The target was a fungal UBC core domain-containing protein.

Target sequence: MAQVPRNFRLLEELEKGEKGIGDGACSYGLADDDLLMHNWHATILGAPHSVHENRIYSLNINCGDHYPDEPPSVHFVSKINLPSVNPQNGKVMPQLPCLSQWKRQNTIETVLTELRREMATTGRKLPQPPEGALF

Starting nanobody, numbered sequentially along the chain: QVQLQESGGGLVQAGGSLRLSCAASGSTSRILVLGWYRQAPGKQRELVAHSFPDGSTYYADSVKGRFTISRDNAKNTVYLQMNSLKPEDTAVYYCNAKRLSRGGILGDYWGQGTQVTVSS

The two are predicted to dock like this:
Amino acid sequence: MAQVPRNFRLLEELEKGEKGIGDGACSYGLADDDLLMHNWHATILGAPHSVHENRIYSLNINCGDHYPDEPPSVHFVSKINLPSVNPQNGKVMPQLPCLSQWKRQNTIETVLTELRREMATTGRKLPQPPEGALF
Amino acid sequence: QVQLQESGGGLVQAGGSLRLSCAASGSTSRILVLGWYRQAPGKQRELVAHSFPDGSTYYADSVKGRFTISRDNAKNTVYLQMNSLKPEDTAVYYCNAKRLSRGGILGDYWGQGTQVTVSS
């Protein structure tokens, strides 16, 4: 099957993100008016029944020129203690499965969904930074 | 805030060609994509082609190889060259602009449509 262009794929993701995902638990959209759609902003509502419950996390996402053949770069803006997130700078690391096993079919939604799933499935009650703290 | 003005529709025999034009005016500075959709009687509107600002294009499988979209960014005008037309291409063709507003919100704008009729 012929590959769709990068901008077509990102247009599809933009349209889906405007509607919200997971009953509004995650959302994402463009961070600026760059017509090549490099810079994205996302939010994740912390998973219920976890130490993240009722917190809202902001993230910056960069979709490079080779997206979606290559994964996006993802950083939390809101401080979080989560196994896949670098505690010093908020970068989401390859411990997250979709980033280490990235496939062209994976999307921004894939990344956000896996991060929220990690919040829900981390068995330890990891101490969290103060709500509202930023990296 | 984007107005779209289409032209070029008409009646043509199978195997023939038509060229559609669509000029965008108004708030055109952030048009993310210009393109064409079509709607045949009793069917849902379907994508025909997209043209992106970087020159990349996308075509529905049903028209790939026969239709060519092109864009004049200076004029904010998109063209659809339709070759090897088939009766199945008979539809109202709509120009579409998707405009990125401040804050990343996508606005959808549509022309009034132009009839293309391909006779056997």
């Amino acid at each position: 099957m012929a590959q769709v262009p990068r901008n077509f794929r990102l247009l599809e993701e933009l349209e889906k993100g405007e509607k919200g995902i997971g009953d509004g638990a995650c959302s994402y959209g463009l961070a600026d008016d760059d017509l090549l759609m490099h810079n994205w902003h996302a939010t994740i509502l912390g998973a219920p029944h976890s130490v993240h419950e009722n917190r809202i996390y902001s993230l910056n996402i960069n979709c490079g020129d080779h997206y979606p053949d290559e994964p996006p770069s993802v950083h939390f803006v809101s401080k979080i203690n989560l196994p896949s997130v670098n505690p010093q700078n908020g970068k989401v690391m390859p411990q997250l499965p979709c980033l280490s096993q990235w496939k062209r079919q994976n999307t921004i939604e894939t990344v956000l969904t896996e991060l929220r799933r990690e919040m829900a499935t981390t068995g330890r009650k990891l101490p969290q930074p103060p709500e509202g703290a930023l990296f | 805030q984007v107005q779209l003005q289409e032209s070029g529709g008409g009646l043509v025999q199978a195997g023939g060609s038509l060229r559609l034009s669509c000029a965008a005016s108004g708030s055109t500075s952030r048009i993310l994509v210009l393109g064409w959709y079509r709607q045949a009687p009793g069917k849902q509107r379907e994508l025909v082609a997209h043209s992106f600002p970087d020159g990349s294009t996308y075509y529905a499988d049903s028209v790939k190889g026969r239709f060519t979209i092109s864009r004049d960014n200076a004029k904010n005008t998109v063209y659809l060259q339709m070759n090897s037309l088939k009766p199945e291409d008979t539809a109202v063709y709509y120009c579409n602009a998707k405009r990125l507003s401040r804050g990343g919100i996508l606005g959808d704008y549509w022309g009034q449509g132009t009839q293309v009729t391909v006779s056997s």

All structures and binding outcomes here were computed predictions, not measurements.

The first variant carried Leu34Met in the nanobody's CDR1, where the leucine had no stable contact with the target. The substitution was predicted to have essentially no effect on binding. Methionine found no steady partner either, which probably explains the tie, and the starting design remained the current lead.

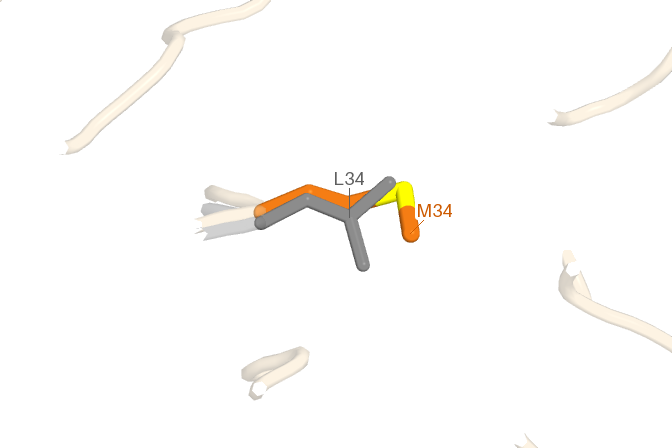
Leu34Met, with the old side chain in gray and the new one in orange; target residues, blue in close-ups, are too distant to appear here. In every panel, a dashed line is a polar contact in that particular model; some don't hold up in repeat predictions, and the text doesn't count them.

Leu32Met+Asp54Gln changed a CDR1 leucine that rested against the target's Leu35 and Met37, and a CDR2 aspartate that lay against the target's Leu36. Predicted affinity was sharply reduced, and the variant could not be placed reliably on the target. Both positions faced the same hydrophobic loop, so either of the longer, more flexible side chains might have spoiled the fit.

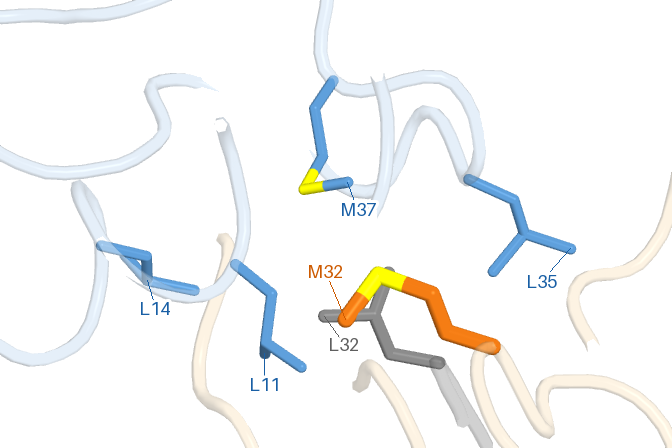
Leu32Met beside the target's Leu11, Leu14, Leu35 and Met37.

Ser56Asp put a negative charge on a CDR2 position that only grazed the target's Pro5 and Asn7. Modelled binding stayed flat. The aspartate remained just as peripheral, and although the binder's Asp54 gained a hydrogen bond to the target's Asn7, the substitution was not kept.

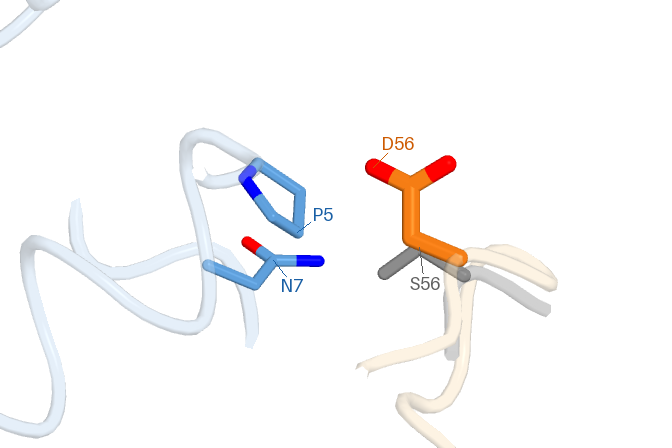
Ser56Asp near the target's Pro5 and Asn7.

Leu32Trp+Phe52Leu replaced the leucine facing the target's Leu35 and Met37, along with a CDR2 phenylalanine seated on Asn7, Phe8 and Leu11 of the target's helix. In the prediction, it came out far behind the current lead, with no dependable binding mode. Tryptophan may have been too bulky, or leucine may have covered the helix less well than a flat ring.

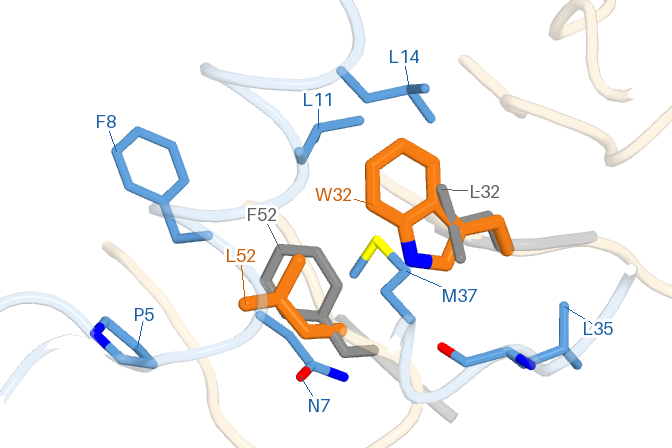
Leu32Trp+Phe52Leu laid onto the earlier design's pose, with target residues including Asn7, Phe8, Leu11, Leu35 and Met37.

Leu32Pro+Thr57Ser altered the same CDR1 leucine and a CDR2 threonine that just brushed the target's Pro5. The computed interaction suffered badly, and no trustworthy complex emerged. Proline restricts the backbone and could have distorted CDR1, though the serine's share of the loss is unknown.

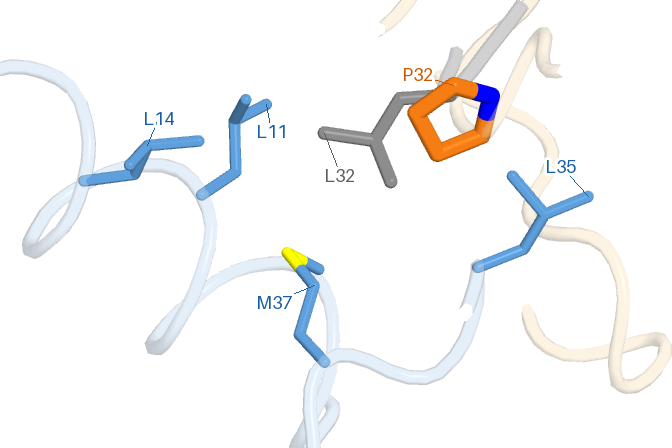
Leu32Pro with the target's Leu11, Leu14, Leu35 and Met37.

Gly104Ser+Ile105Ser changed two neighbors in CDR3. The glycine had only faint contact with the target's Leu14, Glu18 and Leu30, and the isoleucine with Glu18. This variant was predicted to bind better, and it became the current lead. Ser104 settled against the target's Leu30 and hydrogen-bonded to its backbone, while Ser105 stayed marginal. A small hydroxyl group reaching the target's backbone is a plausible source of the gain, but neither serine was tried alone.

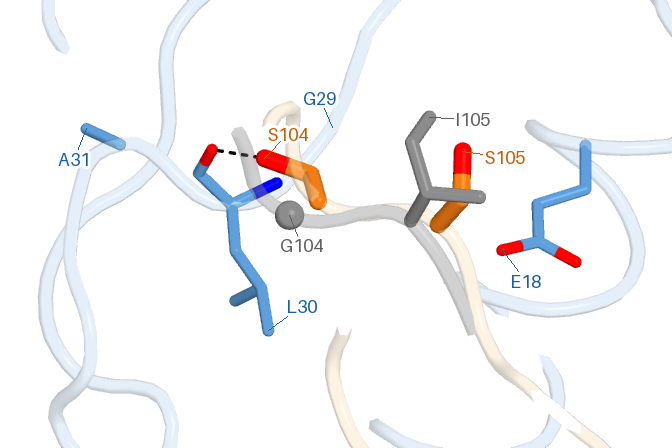
Gly104Ser+Ile105Ser beside the target's Glu18, Gly29, Leu30 and Ala31.

With both serines in place, Leu32Val shortened the side chain that met the target's Leu35 and Met37. The substitution was predicted to impair binding and was dropped. Valine kept the contact with Leu35 but not Met37, and the binder's His50 lost its contact with the target's Leu11. Hydrophobicity alone was apparently not enough here: leucine's reach or shape seemed to matter too.

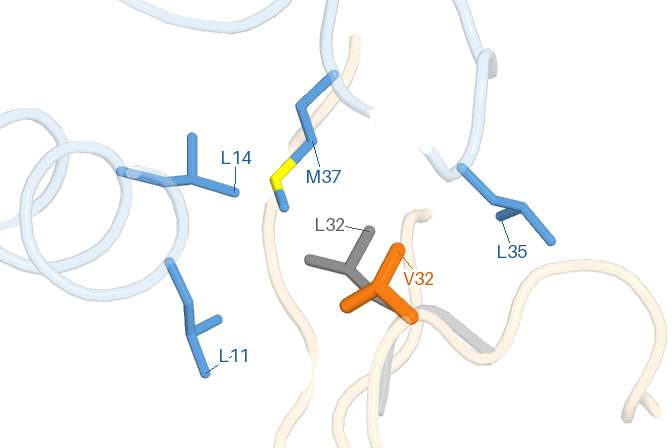
Leu32Val near the target's Leu11, Leu14, Leu35 and Met37.

Leu32Tyr+Leu106Lys combined another replacement of that leucine with one in CDR3, where Leu106 lay on the target's Leu14 and Glu15 and made a backbone hydrogen bond to Glu18. Expected affinity fell steeply, and the model gave no reliable arrangement. Tyrosine might have crowded the target's loop, while lysine might have brought a charge too close to its Leu14.

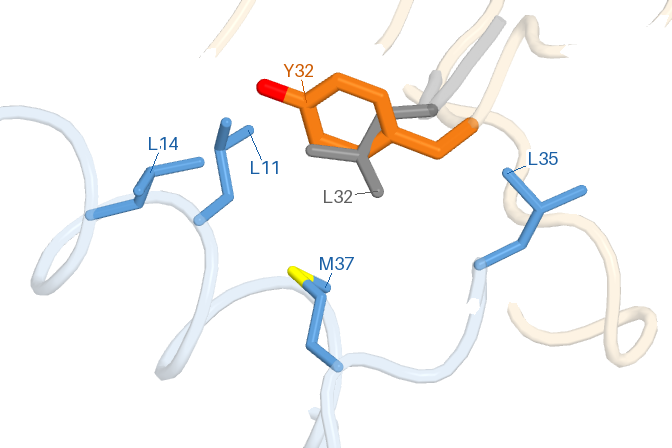
Leu32Tyr alongside the target's Leu11, Leu14, Leu35 and Met37.

Val33Ala trimmed a CDR1 residue that, in the current lead, scarcely reached the target's Leu11. Predicted binding went up, and the alanine was carried forward with the two serines. Its own contact remained slight, but the binder's Leu106 now also met the target's Leu11. The smaller side chain may have let CDR3 settle more snugly, even though the binder's Asp108 ended up near another negative charge, the target's Glu15.

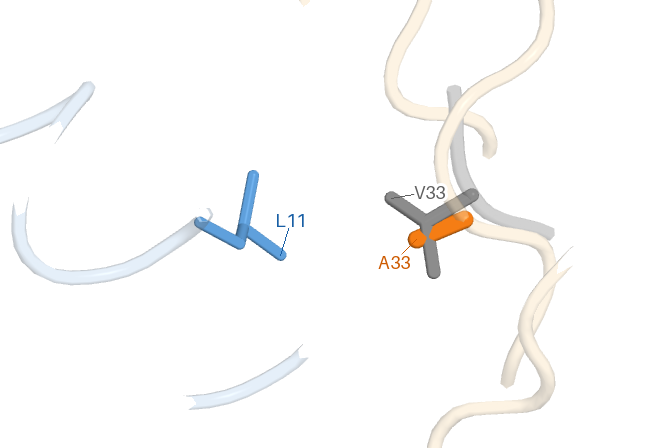
Val33Ala next to the target's Leu11.

Ser56Leu+Tyr58His changed the peripheral CDR2 serine near the target's Pro5 and Asn7, plus a tyrosine that covered the target's Val4, Pro5 and Phe8. The prediction put it far behind the current lead and offered no credible docking. The smaller, more polar histidine may have suited that hydrophobic patch poorly, although the added bulk at position 56 could also have contributed.

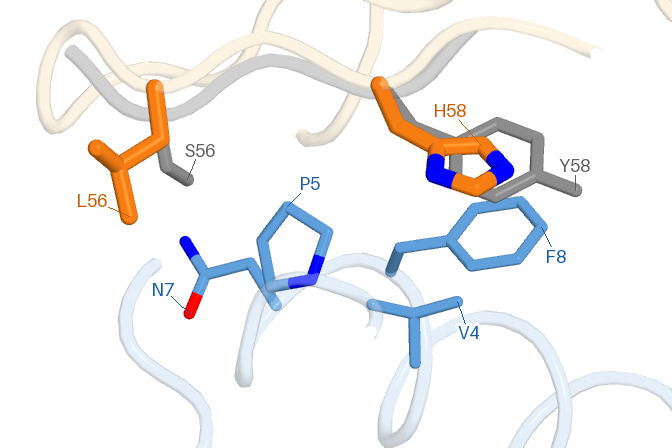
Ser56Leu+Tyr58His with the target's Val4, Pro5, Asn7 and Phe8.

Tyr58Trp enlarged the same ring over the target's Val4, Pro5 and Phe8. The modelled interaction was largely unaffected, so tyrosine stayed. Tryptophan held on to Pro5 and Phe8 but gave up Val4, suggesting that a larger aromatic face could serve here without adding anything.

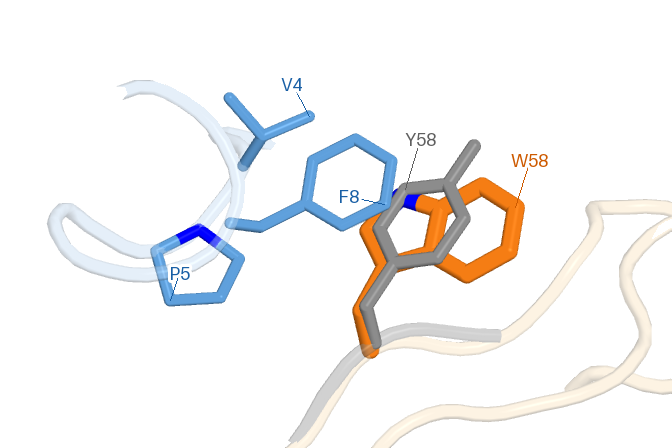
Tyr58Trp beside the target's Val4, Pro5 and Phe8.

Ser104Thr+Leu106Gly altered two CDR3 contacts. In the current lead, Ser104 touched the target's Leu30 and hydrogen-bonded to the backbone of its Asp32, while Leu106 spanned the target's Leu11, Leu14 and Glu15 and kept its backbone bond to Glu18. The variant was predicted to bind much worse.

Gly106 made no lasting contact, Thr104 shifted to the target's Glu18, and the binder's His50 and Phe52 both lost the target's Leu11. New contacts from the binder's Leu100 to the target's Leu35, and from Ser105 to Glu18, did not compensate. Removing the leucine probably cost a hydrophobic anchor, though threonine may also have displaced the loop.

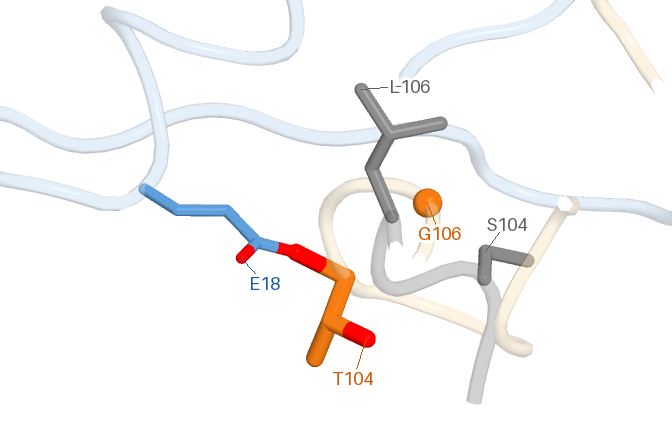
Ser104Thr+Leu106Gly near the target's Glu18, with the old binder laid onto the new pose.

Thr57Phe placed a large ring at a CDR2 position that only skimmed the target's Pro5. Computed binding held steady, and the substitution was left out. The ring hardly reached Pro5 either, so its extra surface likely went unused. The binder's His50 lost contact with the target's Phe8 and Leu11, and the contacts do not explain why that cost so little.

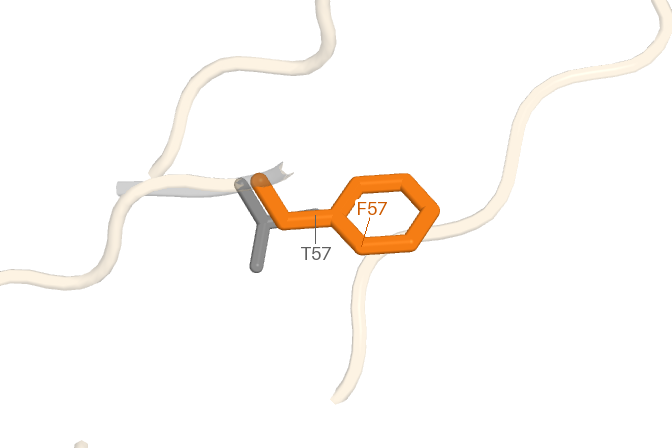
Thr57Phe, with no target residue near enough to be drawn.

Tyr58Phe+Leu106Trp removed the hydroxyl from the ring on the target's Val4, Pro5 and Phe8, and enlarged the residue on its Leu11, Leu14 and Glu15. The pair was predicted to be about level with the current lead and was not adopted. Phe58 retained the tyrosine's partners, suggesting that the ring mattered more than the hydroxyl. Trp106 lay across the target's Leu14, Glu15 and Glu18, hydrogen-bonding to Glu18, but no longer covered Leu11, and the binder's Leu100 lost the target's Leu30. Gains and losses may have cancelled.

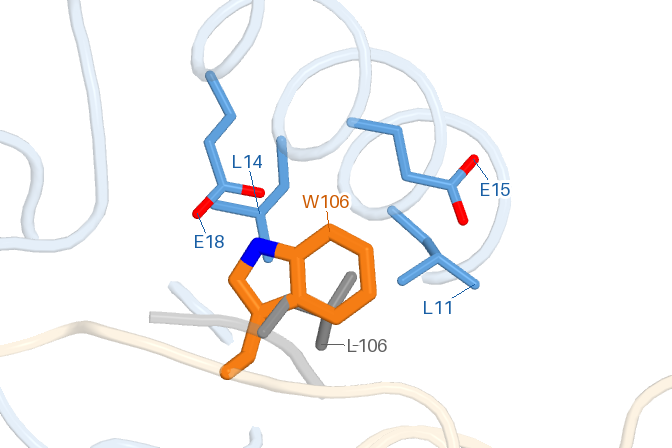
Leu106Trp with the target's Leu11, Leu14, Glu15 and Glu18.

Arg30Lys exchanged the CDR1 arginine that formed a salt bridge with the target's Asp33. Predicted affinity was essentially unchanged, and arginine was retained. Lysine preserved the bridge and also rested against Asp33, so either positive side chain seemed adequate.

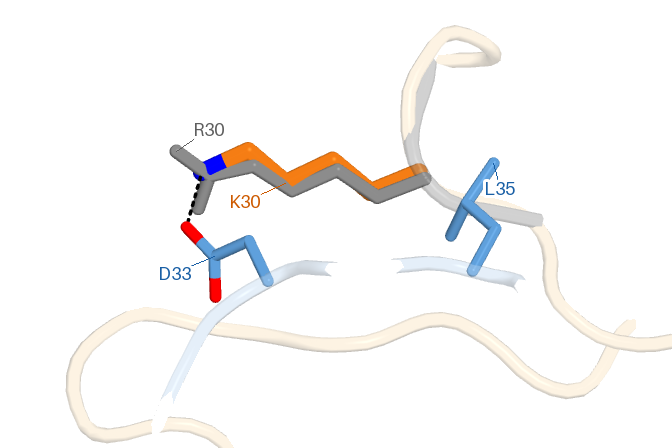
Arg30Lys near the target's Asp33 and Leu35.

Arg30Tyr+Asp54Glu replaced that salt-bridging arginine and lengthened the aspartate lying against the target's Leu36. The variant was expected to bind about equally well, leaving the current lead in place. Tyr30 leaned on the target's Asp33, and Glu54 kept Leu36 while reaching the target's Asn7 with a hydrogen bond. Meanwhile, the binder's Leu106 slipped off the target's Leu11. The salt bridge may have been dispensable, or the new contacts may have offset its loss.

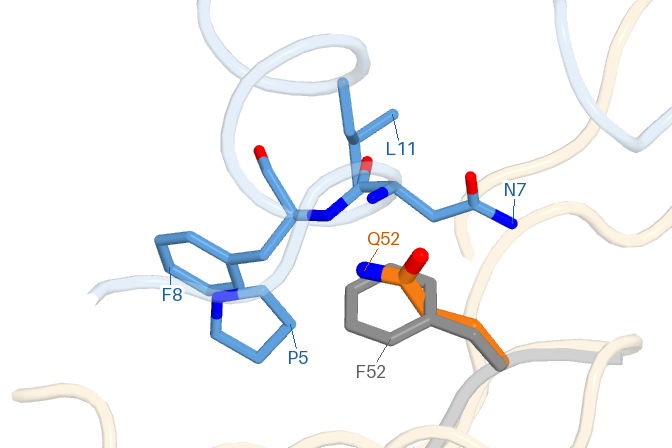
Phe52Gln beside the target's Pro5, Asn7, Phe8 and Leu11.

Phe52Gln, tried on the same current lead just before Arg30Tyr+Asp54Glu, swapped the ring seated on the target's Asn7, Phe8 and Leu11 for a polar amide. It was predicted to impair binding severely, and no reliable complex could be modelled. As a lone substitution, it tied the loss to position 52, where glutamine probably could not replace the ring's broad hydrophobic face.

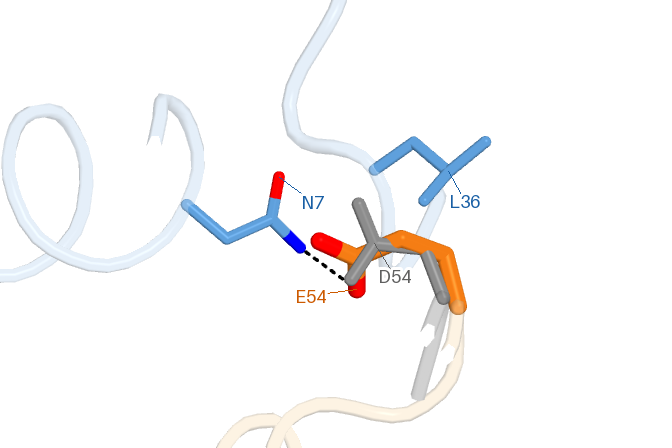
Asp54Glu beside the target's Asn7 and Leu36.

The best design overall carried Val33Ala+Gly104Ser+Ile105Ser. It was predicted to bind far better than the starting nanobody, with moderate confidence in the modelled interface.

Final sequence: QVQLQESGGGLVQAGGSLRLSCAASGSTSRILALGWYRQAPGKQRELVAHSFPDGSTYYADSVKGRFTISRDNAKNTVYLQMNSLKPEDTAVYYCNAKRLSRGSSLGDYWGQGTQVTVSS

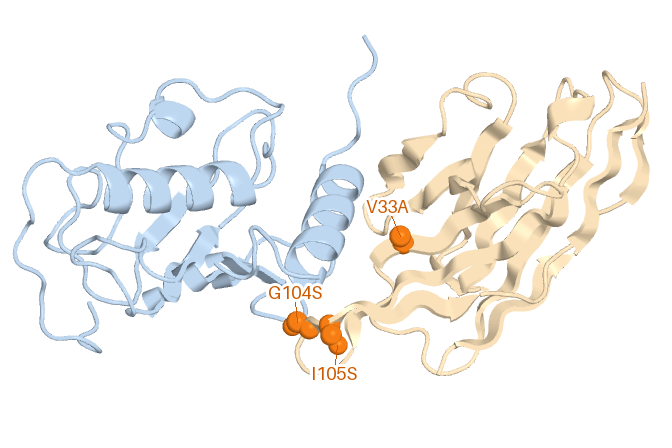
The final complex, with the target in pale blue, the binder in pale orange and the side chains that differ from the start as orange spheres.

The predictions favored a binder that covers the hydrophobic face of the target's helix and the loops beside it. The binder's Leu47, His50 and Phe52 gathered around the target's Phe8, and Phe52 is best kept, since both variants that replaced it fared far worse. Position 58 suited a broad aromatic ring, whether tyrosine, phenylalanine or tryptophan. Position 32 favored leucine against the target's Leu35, and every variant that changed it lost ground. Position 106 suited a large hydrophobic residue, leucine or tryptophan, over the target's Leu14 and Glu15.

Around that core, the predictions favored small side chains: alanine at 33 and the serine pair at 104 and 105, with Ser104 bonding to the target's backbone. The binder's Lys98 and Arg30 paired with the target's Glu15 and Asp33, although Lys98 was never varied and position 30 tolerated change. The clearest things to avoid were shortening Leu32 and making position 52 polar. Histidine at 58 and glycine or lysine at 106 also deserve caution, though each appeared only alongside a second substitution.